Q: The target is an HTH_XRE domain-containing protein from an uncultured Caudovirales phage.

Target sequence: MLEPCVNHMTSFLGNNVNALRMPHYERRLLVAKRMKDARQDSGLTQRDIAQYLHIGQATYYRMEKAETEPSAVQLATLSGLYGLSVLWLLGMPNFVVNAARH

Starting minibinder: EEEEEEEEEFAEFLFNALKELLESFGLKDEEKIDEAVEKIKKNPNLSVVELVEIMKKLVIELLAKKQ

Predicted starting complex, target first:
């Protein structure tokens, strides 16, 4: 029986506020990391994503290195491709919870 | 034409994302979401930083109203 009480619900608002207050440089790094993780989990190459977004591979590579940022439209496009919440990609609060974790 | 259709798809996507964001704080306000979507639509090259700032302002404004 899992102990109930380190459950995320009791600190839910506090965690949401922390995600909201994340410094921009930290968010750039998080977005880049999540873009990379999502791409790798999908089995796609950087070239594949660059072609999907209609940009150069070097341009996409820089986004994954956090040297540049994607536009809001580009993130929305990737959110749709991967089936992930754009809020999750941004490190913003969201309701996507993997309650069915085994 | 195609540009208008892409803007409508982006607008619908934004609406749903902002609705999810507000629900994370226990908030609902479709009128304010529509206002934010319109602001974002007018700047299609909006950066992540600018998008996040609009999202933050929306949440803070509604939390202050809720009191």
């Amino acid at each position: 029986m899992l102990e109930p009480c380190v459950n995320h619900m009791t600190s839910f608002l506090g965690n949401n506020v922390n995600a909201l207050r994340m410094p921009h440089y930290e968010r750039r790094l998080l977005v880049a990391k999540r873009m990379k993780d999502a791409r790798q989990d999908s089995g796609l190459t950087q070239r594949d994503i660059a072609q999907y977004l209609h940009i150069g591979q070097a341009t996409y590579y820089r986004m994954e290195k956090a040297e540049t940022e994607p536009s809001a439209v580009q993130l929305a496009t990737l959110s749709g491709l991967y089936g992930l919440s754009v809020l999750w990609l941004l490190g913003m609060p969201n309701f996507v919870v993997n309650a069915a974790r085994h | 034409e195609e540009e208008e259709e892409e803007e409508e798809e982006f607008a619908e996507f934004l609406f749903n994302a902002l609705k999810e964001l507000l629900e994370s704080f226990g908030l609902k306000d479709e009128e304010k979401i529509d206002e934010a979507v319109e602001k974002i639509k007018k700047n299609p090259n909006l950066s992540v930083v600018e998008l996040v700032e609009i999202m933050k302002k929306l949440v803070i404004e509604l939390l202050a109203k809720k009191q």

A: All structures and binding effects here come from computation rather than measurement.

Q: The first step makes the binder mutations V49A and V59A. V49 meets the target's H24 and hydrogen-bonds through its backbone to E69; V59 touches the target's L20.

A: Predicted binding is about level, so the start remains the baseline. A49 keeps H24 but loses the E69 bond, and A59 loses steady contact. New contacts, including binder K56 bonding to the target's L20 backbone, may compensate.

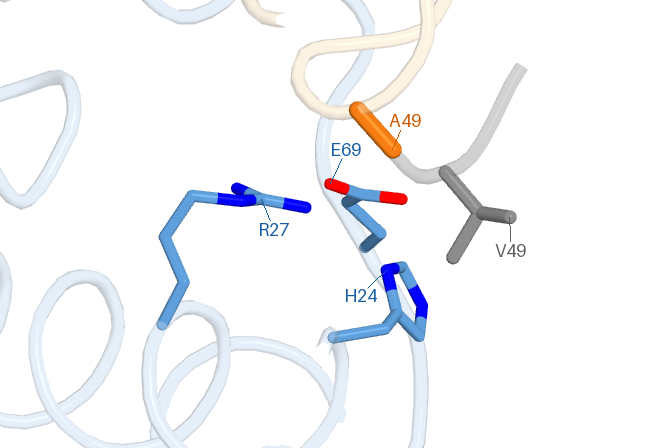
V49A near target H24, R27 and E69, with the old side chain gray, the new orange and the target blue. These views use one predicted model apiece and draw its polar contacts as dashes; the description keeps to bonds found in a majority of the models.

Q: What about F13Y and E23R in the binder's first helix? F13 lies against target A76 and V86, and E23 against F95.

A: They rank lower and are dropped. No reliable pose emerges, though tyrosine's hydroxyl may suit that nonpolar patch poorly.

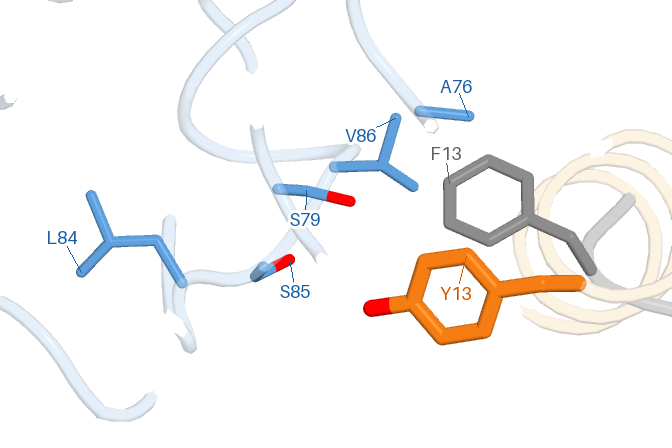
F13Y beside target A76, S79 and V86.

Q: In the third helix, V48 nestles among target P70, L75 and L90, while K56 reaches L20. How do V48T and K56E fare?

A: The predicted loss is large, and the binder's placement becomes uncertain. A hydroxyl in a greasy pocket could be costly, as could the charge reversal.

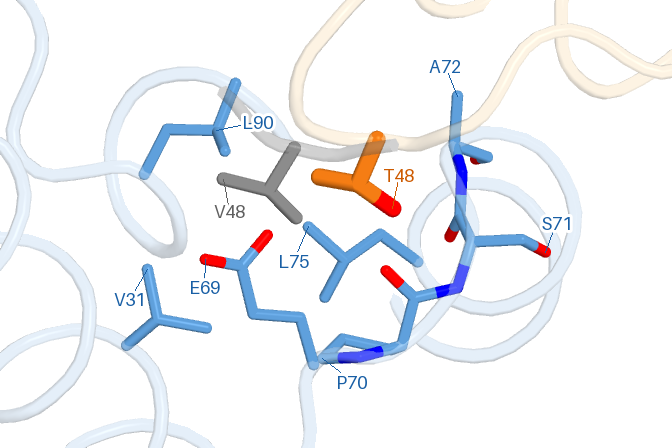
V48T, overlaid on the earlier pose, near target P70, L75 and L90.

Q: Next come L21W and V48A. L21 contacts target L87, M92 and P93; V48 occupies that pocket by L75.

A: This pair comes out behind in the prediction, without a dependable pose. Tryptophan may crowd one site, or alanine underfill the other.

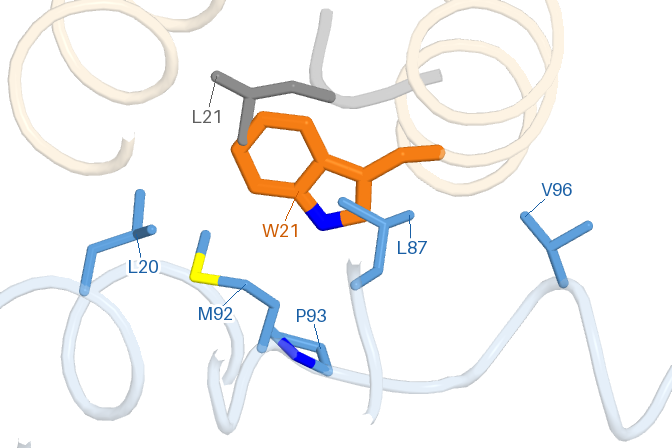
L21W near target L87, M92 and P93.

Q: And L21F, E53Q and M55I? L21 and M55 share target L87 and M92, M55 also meets L90, and E53 has no lasting contact.

A: The modelled interaction gets much weaker, with no trustworthy structure. Reshaping two side chains on one hydrophobic patch may spoil their fit.

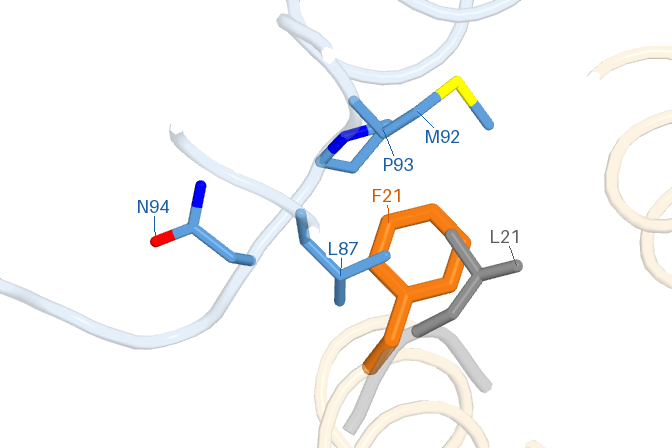
L21F, overlaid on the earlier pose, near target L87, M92 and P93.

Q: F25W, L51I and K56Y alter residues touching target N16 and P93, A72, and L20, respectively. What happens?

A: They are predicted to diminish binding sharply. Larger rings may not fit, but the pose is too uncertain to tell.

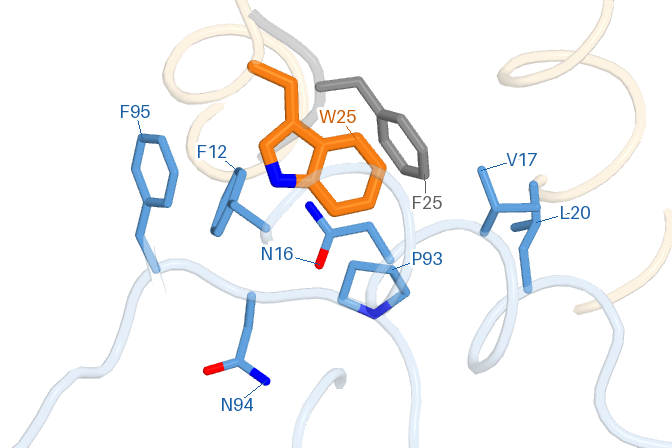
F25W, overlaid on the earlier pose, near target N16, L20 and P93.

Q: Then E23Q, F25A and E53R? E23 touches target F95, F25 covers N16 and P93, and E53 holds nothing steadily.

A: The variant ranks far lower and finds no convincing position. Removing the F25 ring is a plausible, unisolated cause.

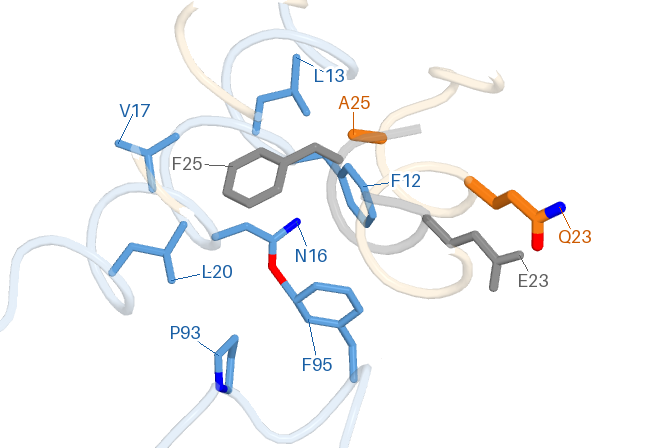
F25A and E23Q near target N16, P93 and F95.

Q: Consider F13V, E20Q and L21M. F13 meets target A76 and V86; L21 meets L87, M92 and P93. E20 hydrogen-bonds to S85 and the F95 backbone, and touches L87 and N94.

A: The prediction hardly moves, so the baseline stays. V13 retains A76, M21 retains L87, and Q20 only grazes its neighbours. Extra contacts from binder V48 and L51 may offset the losses.

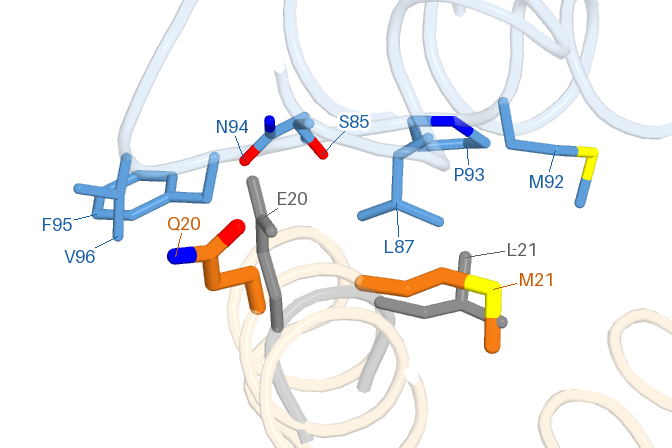
E20Q and L21M near target S85, L87 and F95.

Q: What of F10Q and P44G? F10 rests on target A72, V73 and A76, while P44, in a loop, skims V73.

A: They rank about the same and are not kept. Q10 still meets V73 and A76 and adds a hydrogen bond to T77, while G44 stays peripheral. The ring at position 10 appears dispensable.

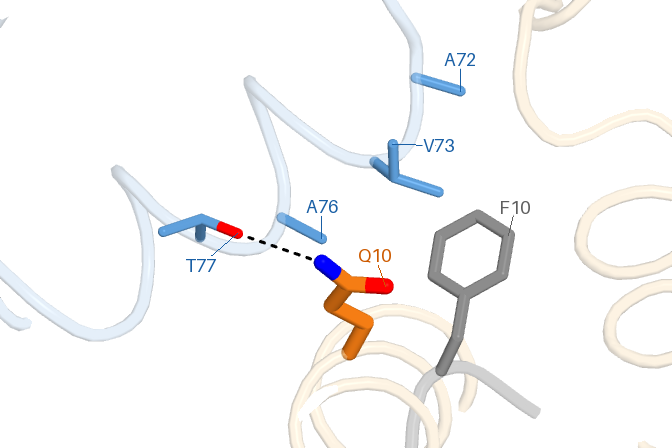
F10Q beside target V73, A76 and T77.

Q: Now F10V, F13W and E20K. Both phenylalanines touch target A76, and E20 bonds to S85 and F95.

A: A large predicted loss follows, with no settled pose. Tryptophan may be too bulky, or the reversed charge unwelcome.

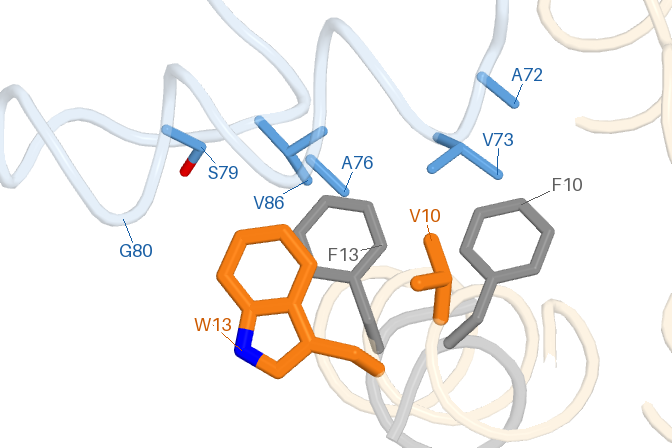
F13W and F10V near target V73, A76 and V86.

Q: V52 leans on target R27, and V59 on L20. How do V52S and V59I do?

A: They fall far behind in the prediction, leaving the arrangement unclear. Serine offers less nonpolar surface and may weaken the helix, though V59I could contribute.

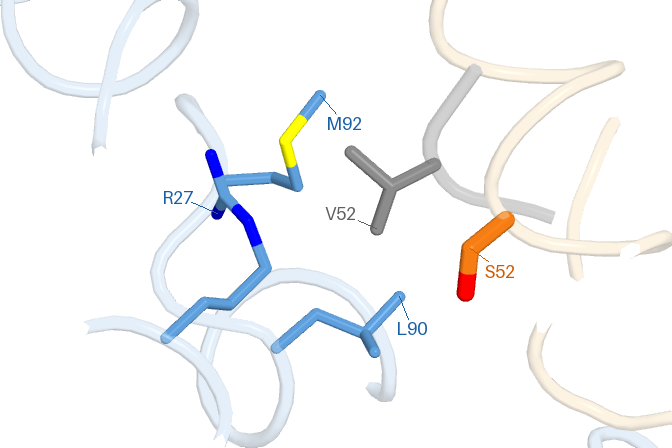
V52S, overlaid on the earlier pose, near target R27, L90 and M92.

Q: What about E1Q and V49T? E1 has no steady partner; V49 touches target H24 and bonds to E69 through its backbone.

A: They are predicted to boost binding and become the baseline. Q1 remains unengaged, while T49 keeps the old contacts and adds a side-chain hydrogen bond to E69. Binder S47 also bonds to E69, and V48 makes a backbone bond with target P70. Threonine probably helps by offering a hydroxyl to the carboxylate while preserving valine's shape, although E1Q is not separated out.

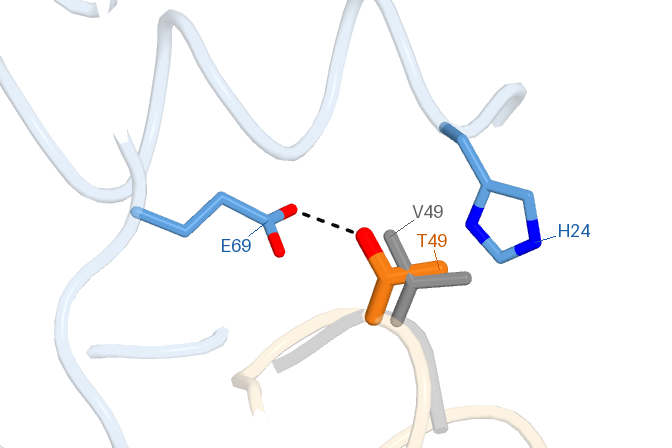
V49T with target H24 and E69.

Q: On that baseline come E20A, L21V and L46I. E20 touches target L87 and N94 and bonds to F95; L21 meets L87 and M92. L46, in the loop, touches A72 and shares a backbone bond with it.

A: The modelled interaction weakens greatly, and no pose is well supported. Shortening adjacent residues may uncover the L87 patch.

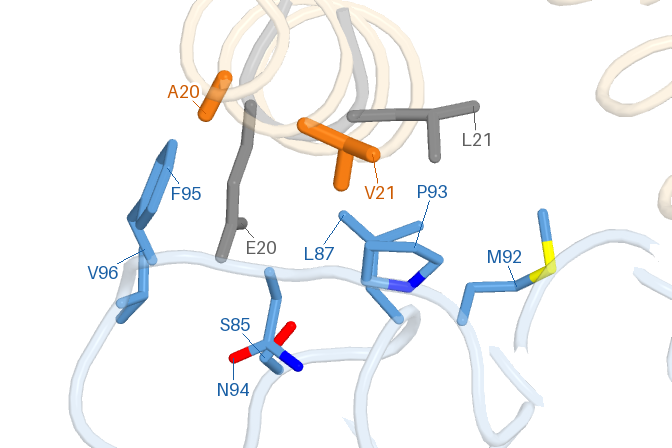
L21V and E20A, overlaid on the earlier pose, near target L87, M92 and N94.

Q: And L21V with E23R and F25I? L21 meets target L87 and M92, E23 meets F95, and F25 spans N16, V17, L20 and P93.

A: This ranks much lower. V21 trades M92 for F95, R23 loses steady contact, and I25 reaches only L13 and N16. Binder F10, F13 and E20 also shed contacts, suggesting that the smaller side chains let the first helix shift.

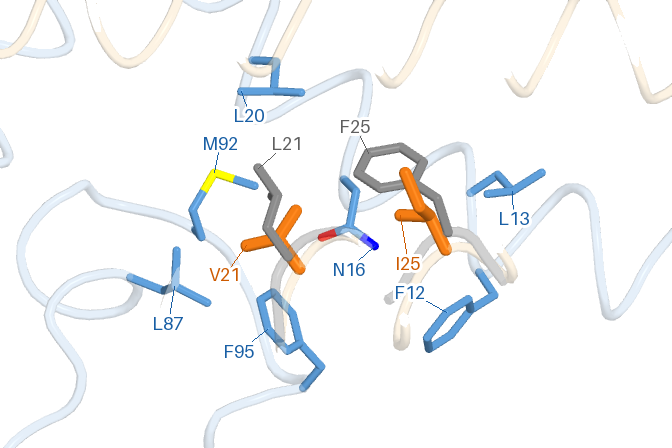
F25I and L21V near target L13, N16, L87 and F95.

Q: How about F10I, V48W and V52H? F10 covers target A72, V73 and A76, V48 sits against P70 and L90, and V52 against R27.

A: Predicted binding drops steeply, with no credible pose. Tryptophan probably overfills the pocket, but the other mutations may share responsibility.

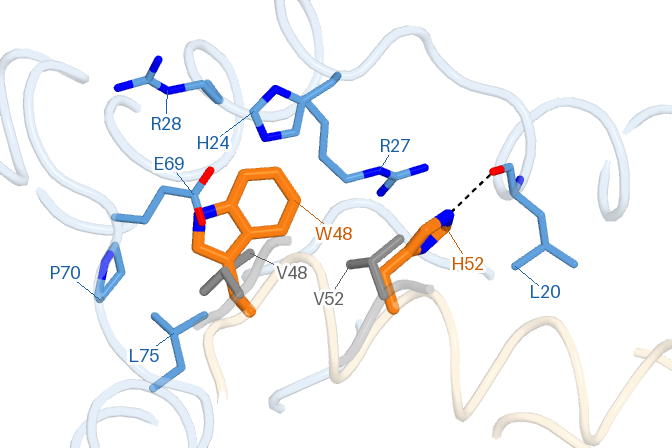
V48W and V52H near target R27, P70 and L75.

Q: Next are F13I and L46I. F13 contacts target A76, S79 and V86, and L46 holds A72.

A: The pair comes out ahead in the prediction and becomes the baseline. I13 touches just A76, and I46 preserves the A72 contacts. Binder A17 now reaches target V86 and L87, and P44 forms a backbone bond with V73, although E20 and F25 lose some contacts. A smaller residue at 13 may let the helix settle differently, but V13 brought no gain in its combination, and neither mutation is isolated.

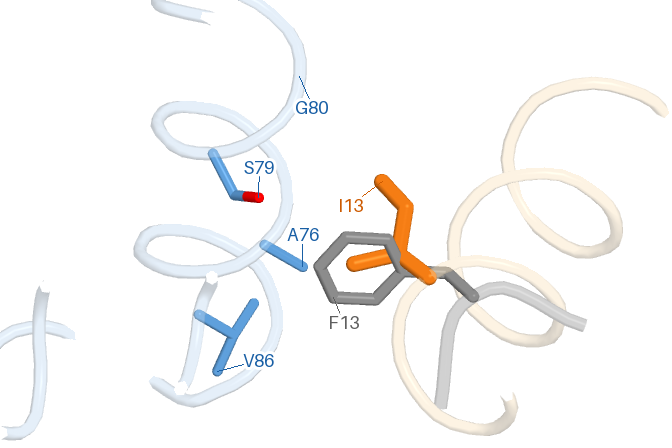
F13I near target A76, S79 and V86.

Q: Then E9R, F10A and V48I? E9 lacks a steady contact, and F10 covers target A72, V73 and A76. V48 now meets V31, E69, P70 and L90.

A: The modelled interaction gets stronger, and all three are carried forward. R9 stays unengaged and A10 only brushes the target, while binder L14 reaches A76 and P44 loses its backbone bond. I48 keeps valine's partners and adds L75. Its extra carbon plausibly fills the pocket better, though credit belongs to the set.

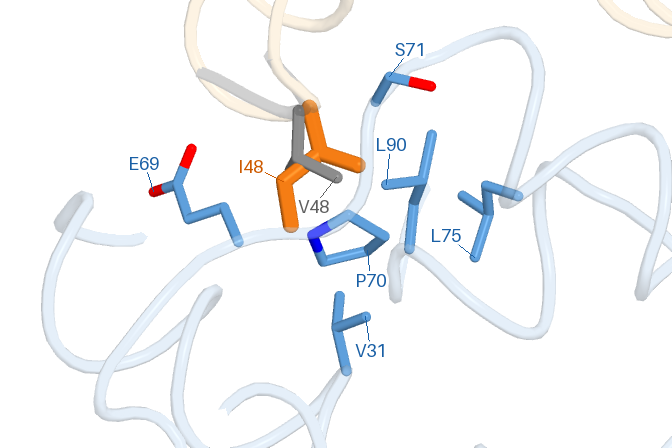
V48I among target V31, P70, L75 and L90.

Q: L14 touches target A76, and L51 touches A72. What do L14I and L51V do?

A: They bring a predicted loss and are discarded. Both keep their partners, but binder A17 loses target V86, and I46 no longer rests against A72. Branching close to the backbone may disturb how these helices sit.

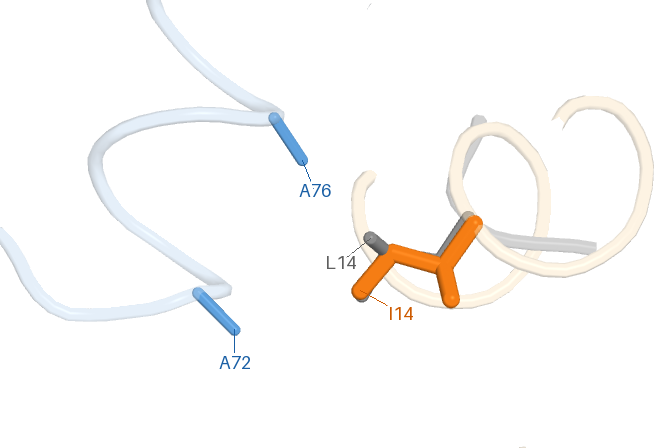
L14I near target A72 and A76.

Q: And E20Q with D29S? E20 touches target L87 and N94; D29, in a loop, has no steady partner.

A: Predicted binding is essentially unchanged, so the baseline stands. Q20 makes only faint contact and S29 no steady one. The charge at position 20 again seems unnecessary.

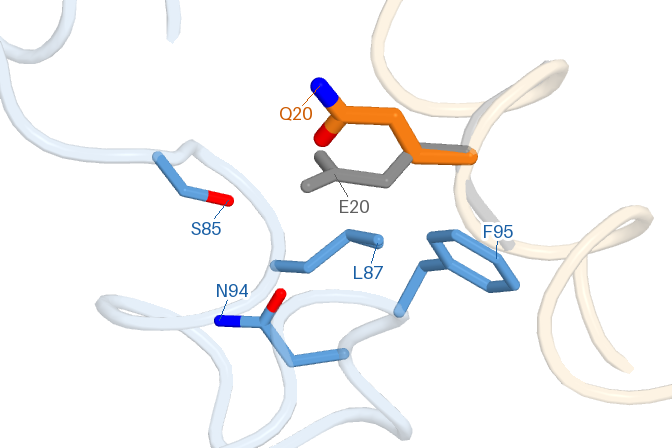
E20Q near target S85, L87, N94 and F95.

Q: Which design is best overall?

A: The one combining E1Q, E9R, F10A, F13I, L46I, V48I and V49T. It ranks far higher than the start, with a confidently predicted interface.

Final sequence: QEEEEEEERAAEILFNALKELLESFGLKDEEKIDEAVEKIKKNPNISITELVEIMKKLVIELLAKKQ

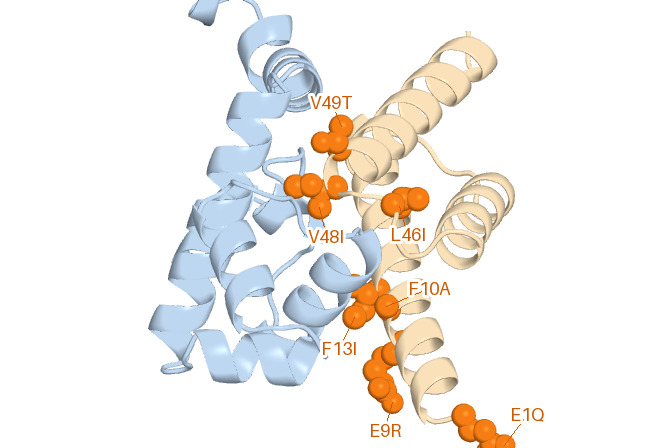
The final complex, with the target pale blue, the binder pale orange and mutated side chains as orange spheres.

Q: What does this target want from a binder?

A: The predictions favor a midsized hydrophobic residue, isoleucine, at binder position 48, in the pocket of target V31, P70, L75 and L90. Beside it, they favor hydroxyls at 47 and 49 for target E69, and backbone bonds from 46 and 48 to A72 and P70.

Binder L21, F25 and M55 cover the largely nonpolar surface around target L87, M92 and P93 and are best retained, though methionine is tolerated at 21. So are V52 and K56, facing target R27 and L20. Near target A76, compact residues suffice at 10 and 13, with leucine at 14.

Since every step combines mutations, the warnings are tentative: avoid larger rings at 13, 21, 25 and 48, shrinking 21 or 25, polar replacements at 48 or 52, and charge reversals at 20 or 56.